Designing a nanobody against a Tistrella TusA family sulfurtransferase

The binder covers a patch of the Tistrella sulfurtransferase TusA family protein where a helix lies beside beta strands, mixing charged and hydrophobic side chains with exposed backbone. All structures and binding effects described here are computed, not measured.

Target sequence: MKPSADRFLDVTHDVCPMTFVKTKLMIGKMSGGQIGEVRLKAGEPLENVPRSVVELGHQIVDLSAETDTPDVWRLTFRIAGG

Starting nanobody: QVQLVESGGGLVQAEGSLRLSCLVSGDGVDLFIVGWYRQAPGKQREFVARIVGETLKNYADSVRGRFTISKDNSKKTLYLQMGSLQPEDTAVYYCRLERSSGYWGQGTQVTVSS

The two are predicted to dock like this:
Amino acid sequence: MKPSADRFLDVTHDVCPMTFVKTKLMIGKMSGGQIGEVRLKAGEPLENVPRSVVELGHQIVDLSAETDTPDVWRLTFRIAGG
Amino acid sequence: QVQLVESGGGLVQAEGSLRLSCLVSGDGVDLFIVGWYRQAPGKQREFVARIVGETLKNYADSVRGRFTISKDNSKKTLYLQMGSLQPEDTAVYYCRLERSSGYWGQGTQVTVSS
Repeated sequence: MKPSADRFLDVTHDVCPMTFVKTKLMIGKMSGGQIGEVRLKAGEPLENVPRSVVELGHQIVDLSAETDTPDVWRLTFRIAGG
Repeated sequence: QVQLVESGGGLVQAEGSLRLSCLVSGDGVDLFIVGWYRQAPGKQREFVARIVGETLKNYADSVRGRFTISKDNSKKTLYLQMGSLQPEDTAVYYCRLERSSGYWGQGTQVTVSS
């Protein structure tokens, strides 16, 4: 069961590099142990945003396609530390 | 260009085991978001298992505890170890790499007889 998010960001209407920029800004406002959730489209955002979260040192705890909109994915991650 | 080739399917009796392999080839490819799907006759293709990065493994409820996904980054190969197979696991199994353009393999048939 995935944990409830402390912060949520929807970037399905953004294009590179804004998807990464907004995700990084959200992460910068979070403390260790907190849960972030990002709603993103398949394609370049799906390839890049989860990888960027890992490169920043955080843990992906879930990544799945939405049931009703399968070209949209939910990325859930935990901020390192805390 | 990226190519995925599944292998290891076949006919097996119920309660048996199979190990599927998927060889991924292409310049600059890595196995960051990779998974298995399956499609039984007359049904929609359904998710089976996924690896994200090096540690996250997700499974469909119908296979949890019976199937194990793994990968070998140096061989660019994705695996699915299937145990306690039942007739309802009969399907064509596909591997998939999630990149800017998602990539599918050709599929490998798994048939489980009672």

Numbering runs sequentially along each chain, without an antibody scheme. Mutations always belong to the binder, and each variant is built on, and compared with, the best design so far, called the working design.

Problem: Does the F32Y, E98L variant improve predicted binding?

Solution: No, it is a large regression. Phe32 in CDR1 rests against the target's Pro50 and Arg51, and Glu98 in CDR3 against its Leu46 and Trp73. The variant cannot be placed reliably, so the added hydroxyl and the lost charge cannot be judged separately.

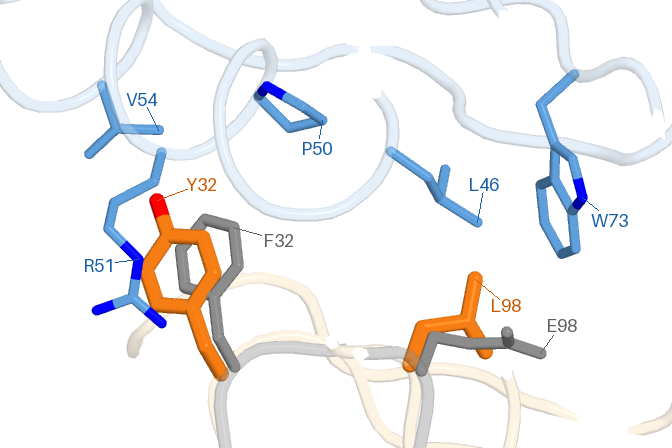
F32Y and E98L near target Leu46, Pro50, Arg51, Val54 and Trp73, with old side chains gray, new ones orange and target residues blue. These views use one predicted model apiece and draw its polar contacts as dashes; the text goes by what most predictions agree on, which may be fewer bonds.

Problem: Might the F32M, N58F variant be expected to bind more poorly?

Solution: Yes, much poorer binding is expected. Flexible methionine replaces the ring on the target's helix, while phenylalanine cannot make the hydrogen bond from Asn58 in CDR2 to the target's Leu63 backbone. No dependable pose emerges.

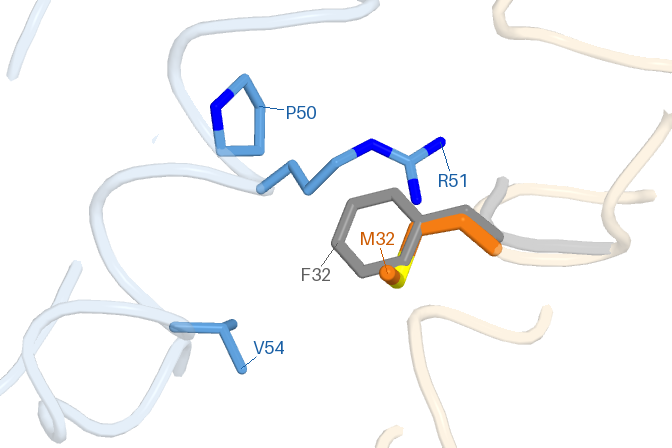
F32M, overlaid on the earlier pose, near target Pro50, Arg51 and Val54.

Problem: Where does the I33T, R99A variant stand relative to the working design?

Solution: Far behind in predicted binding. Ile33 in CDR1 lies against the target's Leu46 and Leu63, whereas the smaller, polar threonine only grazes Leu63. In CDR3, Ala99 contacts target Leu46 and Glu47 but lacks arginine's salt bridge to Glu47. The binder's Phe32 gains target Ile60, and its Glu98 loses target Leu46. Thinner hydrophobic packing may contribute.

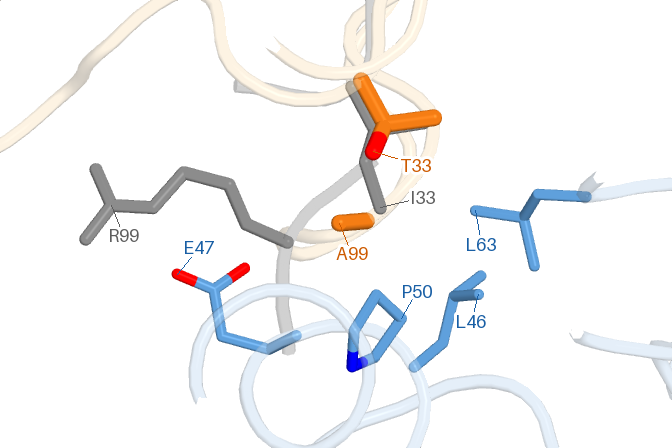
R99A and I33T near target Leu46, Glu47, Pro50 and Leu63.

Problem: True or false: with E54D and R99G, the binder no longer binds as well as the working design.

Solution: False; it is predicted to bind better. The binder's position 54, in CDR2, makes no lasting contact before or after. Gly99 merely brushes the target's Gly43 and Glu47, and both the Arg99 salt bridge and a Ser100 hydrogen bond to that glutamate disappear. The contacts do not explain the gain, though glycine might ease the loop's shape. Both mutations enter the working design.

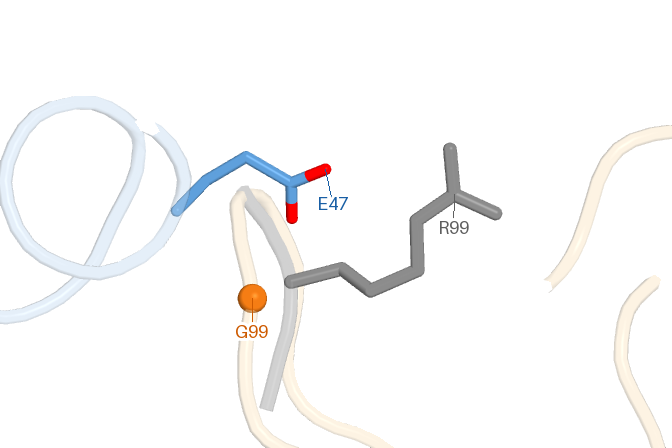
R99G near target Glu47.

Problem: Does the F32V, N58D variant represent a predicted improvement?

Solution: No, a steep regression, with no trustworthy pose. Valine probably cannot span the target's Pro50, Arg51 and Val54 as Phe32 does. Aspartate replaces the hydrogen-bonding Asn58 and may be repelled by the target's nearby Asp62.

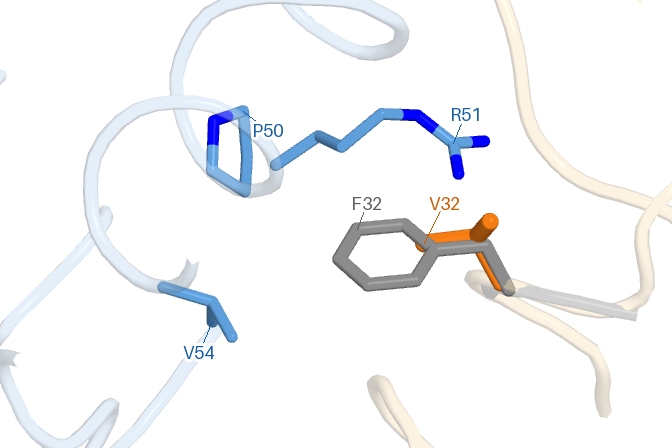
F32V, overlaid on the earlier pose, near target Pro50, Arg51 and Val54.

Problem: Might the V52Y, G99R variant be expected to bind more poorly?

Solution: Yes, far more poorly. Val52 in CDR2 sits against the target's Ile60 and Leu63, where tyrosine may be too bulky. Arginine returns to position 99, but with the pose uncertain, its old salt bridge cannot be confirmed.

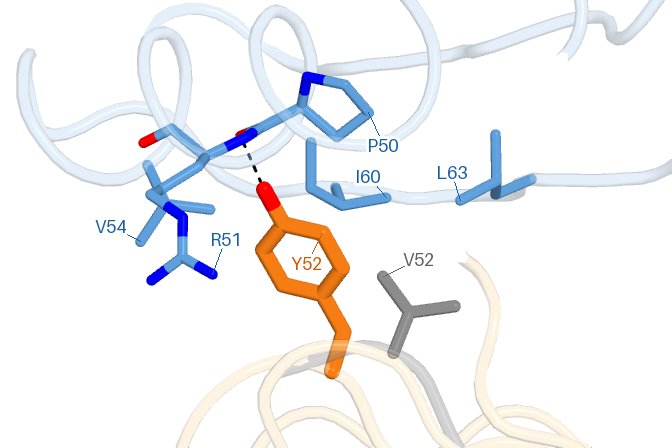
V52Y near target Pro50, Arg51, Val54, Ile60 and Leu63.

Problem: Where does the R50Q, S100R variant stand against the working design?

Solution: Far behind, by prediction. Arg50 in CDR2 hydrogen-bonds to the target's Leu63 backbone and leans on its Trp73, and the shorter, neutral glutamine may do neither. Ser100 in CDR3 contacts target Glu44, but without a reliable pose the role of its replacement is unknown.

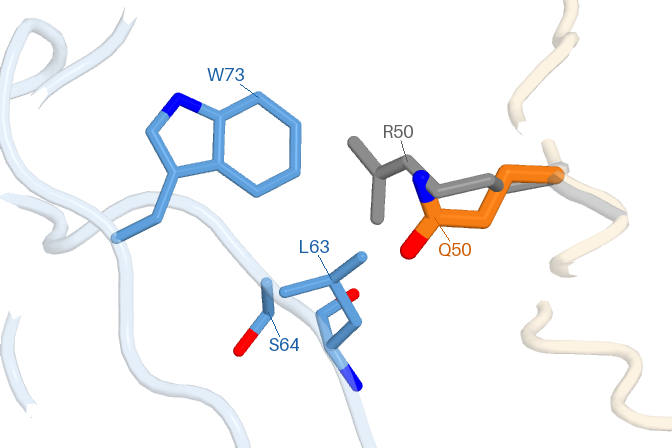
R50Q, overlaid on the earlier pose, near target Leu63, Ser64 and Trp73.

Problem: True or false: with V34A and N58L, the binder no longer binds as well.

Solution: False; predicted binding improves. Position 34 in CDR1 has no persistent target contact either way. Leu58 trades asparagine's backbone hydrogen bond for packing against target Leu63, a plausible hydrophobic match. The binder's Ile33 also gains target Pro50, and its Ser100 gains target Gly43. Both mutations are carried forward and share the credit.

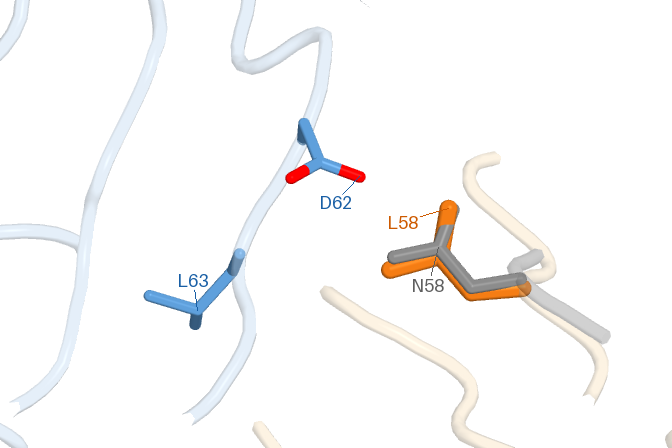
N58L near target Asp62 and Leu63.

Problem: Does the L58N, G99S variant improve predicted binding?

Solution: No, it regresses sharply. The restored Asn58 only skims the target's Asp62 and Leu63, without recovering its hydrogen bond. Ser99 loses glycine's faint contacts with the target, and binder Ser100 leaves target Glu44. This fits a preference for leucine at 58, without isolating it.

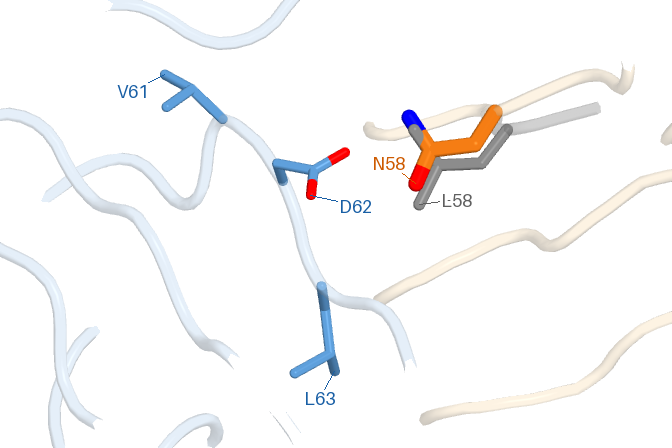
L58N near target Val61, Asp62 and Leu63.

Problem: Might the G99E, S100V variant be expected to bind more poorly?

Solution: Yes, much more poorly. Glu99 gains a salt bridge to the target's Arg51 but also presses against its like-charged Glu47. In the working design, Ser100 touches target Glu44 and hydrogen-bonds to Gly43 and Glu47; Val100 keeps none of this. The new salt bridge apparently cannot compensate.

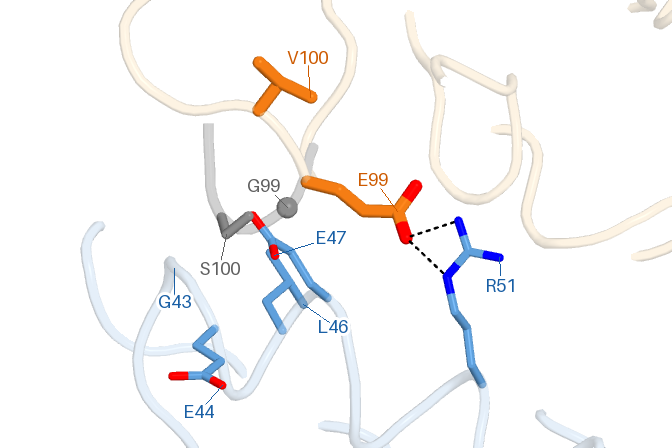
G99E and S100V near target Gly43, Glu44, Leu46, Glu47 and Arg51.

Problem: Where does the F32S, R50P variant stand relative to the working design?

Solution: Far behind in the prediction, with no settled pose. Serine removes the ring that covers the target's helix. Proline cannot make Arg50's hydrogen bond to target Leu63 and may distort the binder's strand.

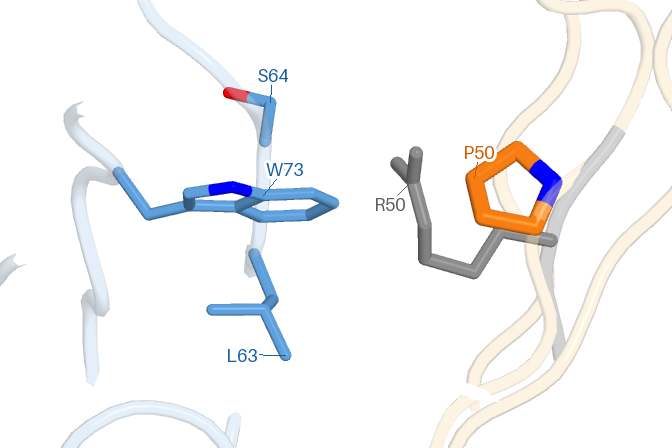
R50P, overlaid on the earlier pose, near target Leu63, Ser64 and Trp73.

Problem: True or false: with V52I and G99S, the binder no longer binds as well.

Solution: True, it is predicted to bind far less well. Although larger than valine, Ile52 keeps target Leu63 and loses Ile60, suggesting a shape-sensitive fit. Ser99 only grazes target Gly43 and Glu47, and the loop may miss glycine's flexibility.

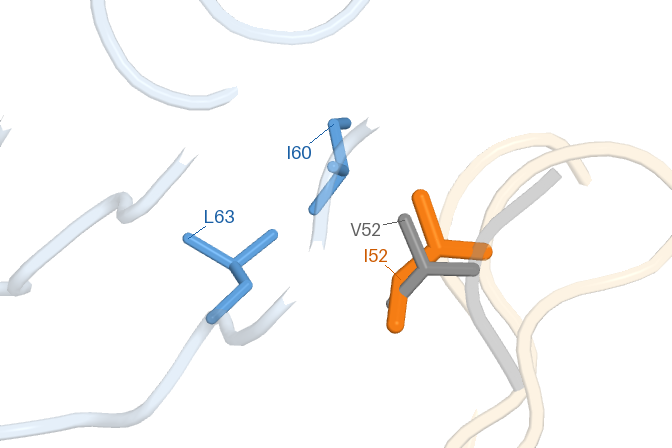
V52I near target Ile60 and Leu63.

Problem: Does the D30G, S100P variant represent a predicted improvement?

Solution: No, a large regression. Glycine removes the salt bridge from Asp30 in CDR1 to the target's Arg51. Pro100 still touches target Glu44 and Glu47, but has neither a hydroxyl nor a backbone NH, and serine's hydrogen bonds vanish. The binder's Ile33 also loses target Pro50, and its Leu56 loses target Asp62.

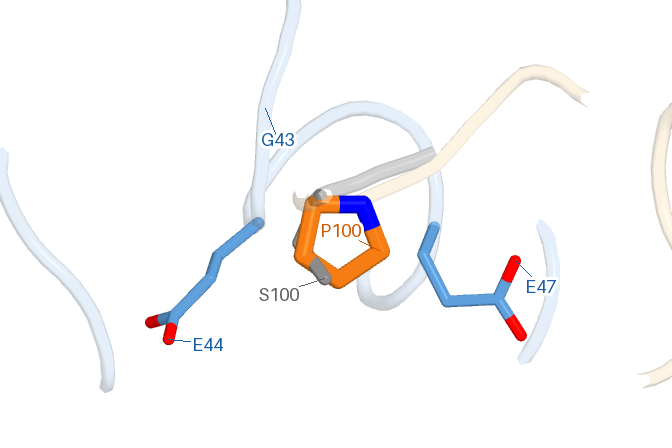
S100P near target Gly43, Glu44 and Glu47.

Problem: Might the V52T, G99S variant be expected to bind more poorly?

Solution: Yes, by a wide margin. Thr52 resembles valine in shape but brings a hydroxyl to a hydrophobic spot, keeping target Ile60 and losing Leu63. Ser99 scarcely reaches target Glu47. G99S recurs in heavy predicted losses, so it could be responsible, but it never appears alone.

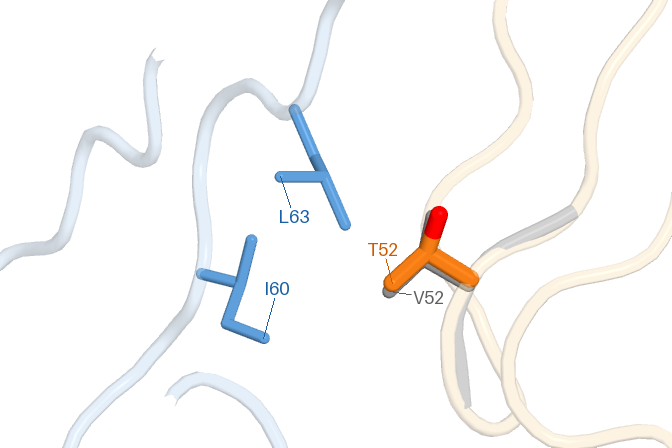
V52T near target Ile60 and Leu63.

Problem: Where does the L56A, S100R variant stand against the working design?

Solution: Ahead in predicted binding. In CDR2, Ala56 keeps target Ile60 but gives up leucine's contacts with Val61 and Asp62, and binder Ile33 loses target Pro50. Arg100 loses serine's hold on target Gly43 and its side-chain hydrogen bond to Glu47. It retains the backbone hydrogen bond to Glu47, lies against both glutamates and forms a salt bridge with Glu44. Charge pairing plausibly helps, which would point to R50Q in the earlier S100R variant. Both mutations join the working design.

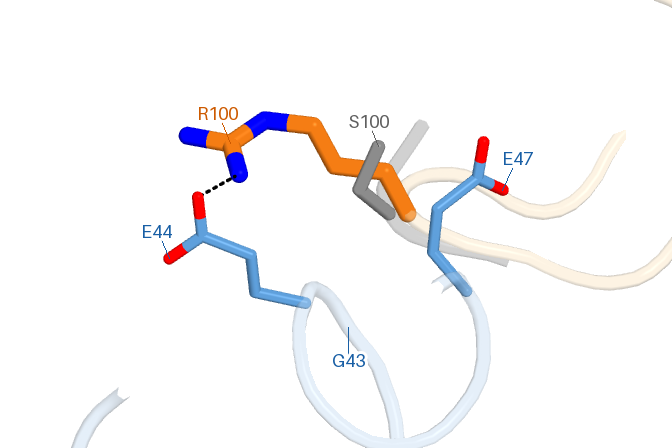
S100R near target Gly43, Glu44 and Glu47.

Problem: True or false: with D30L and L58V, the binder no longer binds as well.

Solution: True, predicted binding falls steeply. Neutral Leu30 only brushes the target's Arg51, so the salt bridge is gone. The shorter Val58 keeps target Asp62 but no longer reaches Leu63. Either loss could matter.

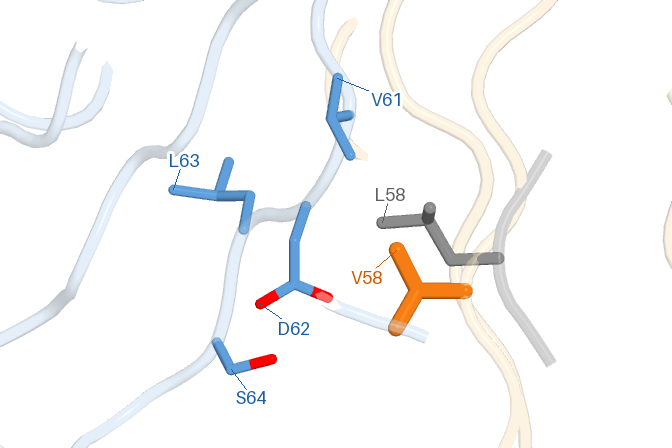
L58V near target Val61, Asp62, Leu63 and Ser64.

Problem: Does the I33D, R50I variant improve predicted binding?

Solution: No, it is a large regression, and the pose is unreliable. Aspartate puts a charge where Ile33 meets the target's hydrophobic Leu46 and Leu63. Isoleucine cannot supply Arg50's hydrogen bond to the target's backbone.

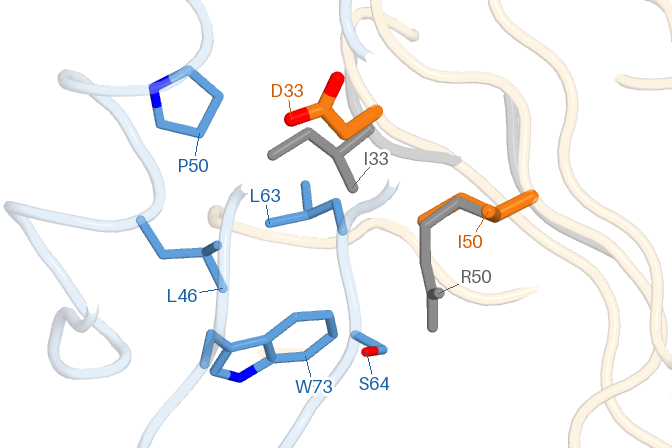
I33D and R50I, overlaid on the earlier pose, near target Leu46, Pro50, Leu63, Ser64 and Trp73.

The best design overall carries V34A, E54D, L56A, N58L, R99G and S100R. It is predicted to bind far better than the start, with a confidently modelled interface.

Final nanobody: QVQLVESGGGLVQAEGSLRLSCLVSGDGVDLFIAGWYRQAPGKQREFVARIVGDTAKLYADSVRGRFTISKDNSKKTLYLQMGSLQPEDTAVYYCRLEGRSGYWGQGTQVTVSS

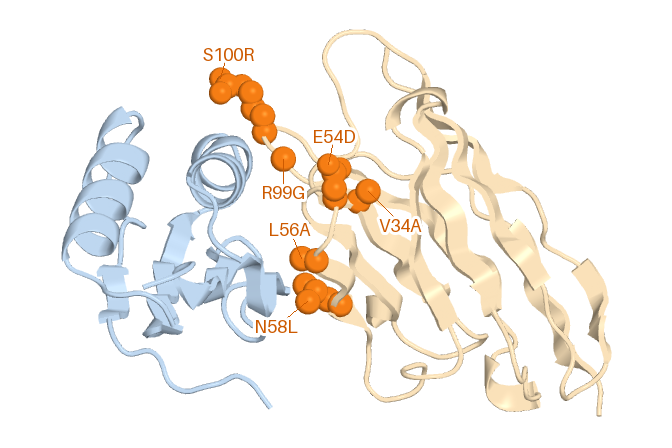
The final complex, with the target pale blue, the binder pale orange and side chains that differ from the start as orange spheres.

What does this target want? Since the mutations come in pairs, preferences at single positions remain inferences. The predictions favor a hydrophobic center: binder Phe32 on target Pro50, Arg51 and Val54, Ile33 on Leu46 and Leu63, Val52 on Ile60 and Leu63, and Leu58 on Asp62 and Leu63. Around it they favor polar partners: binder Asp30 for target Arg51, Arg50 for the Leu63 backbone and Trp73, and Arg100 for Glu44 and Glu47. Binder Glu98 remains against target Trp73, alanine suffices at 56, and glycine is favored at 99.

The predictions argue against replacing binder Asp30, Phe32 or Arg50, adding polarity at 33, resizing or adding a hydroxyl to Val52, shortening Leu58, or putting valine or proline at 100. A salt bridge alone is no guarantee, as both variants that show one at binder position 99 are predicted to bind less well than their glycine counterparts.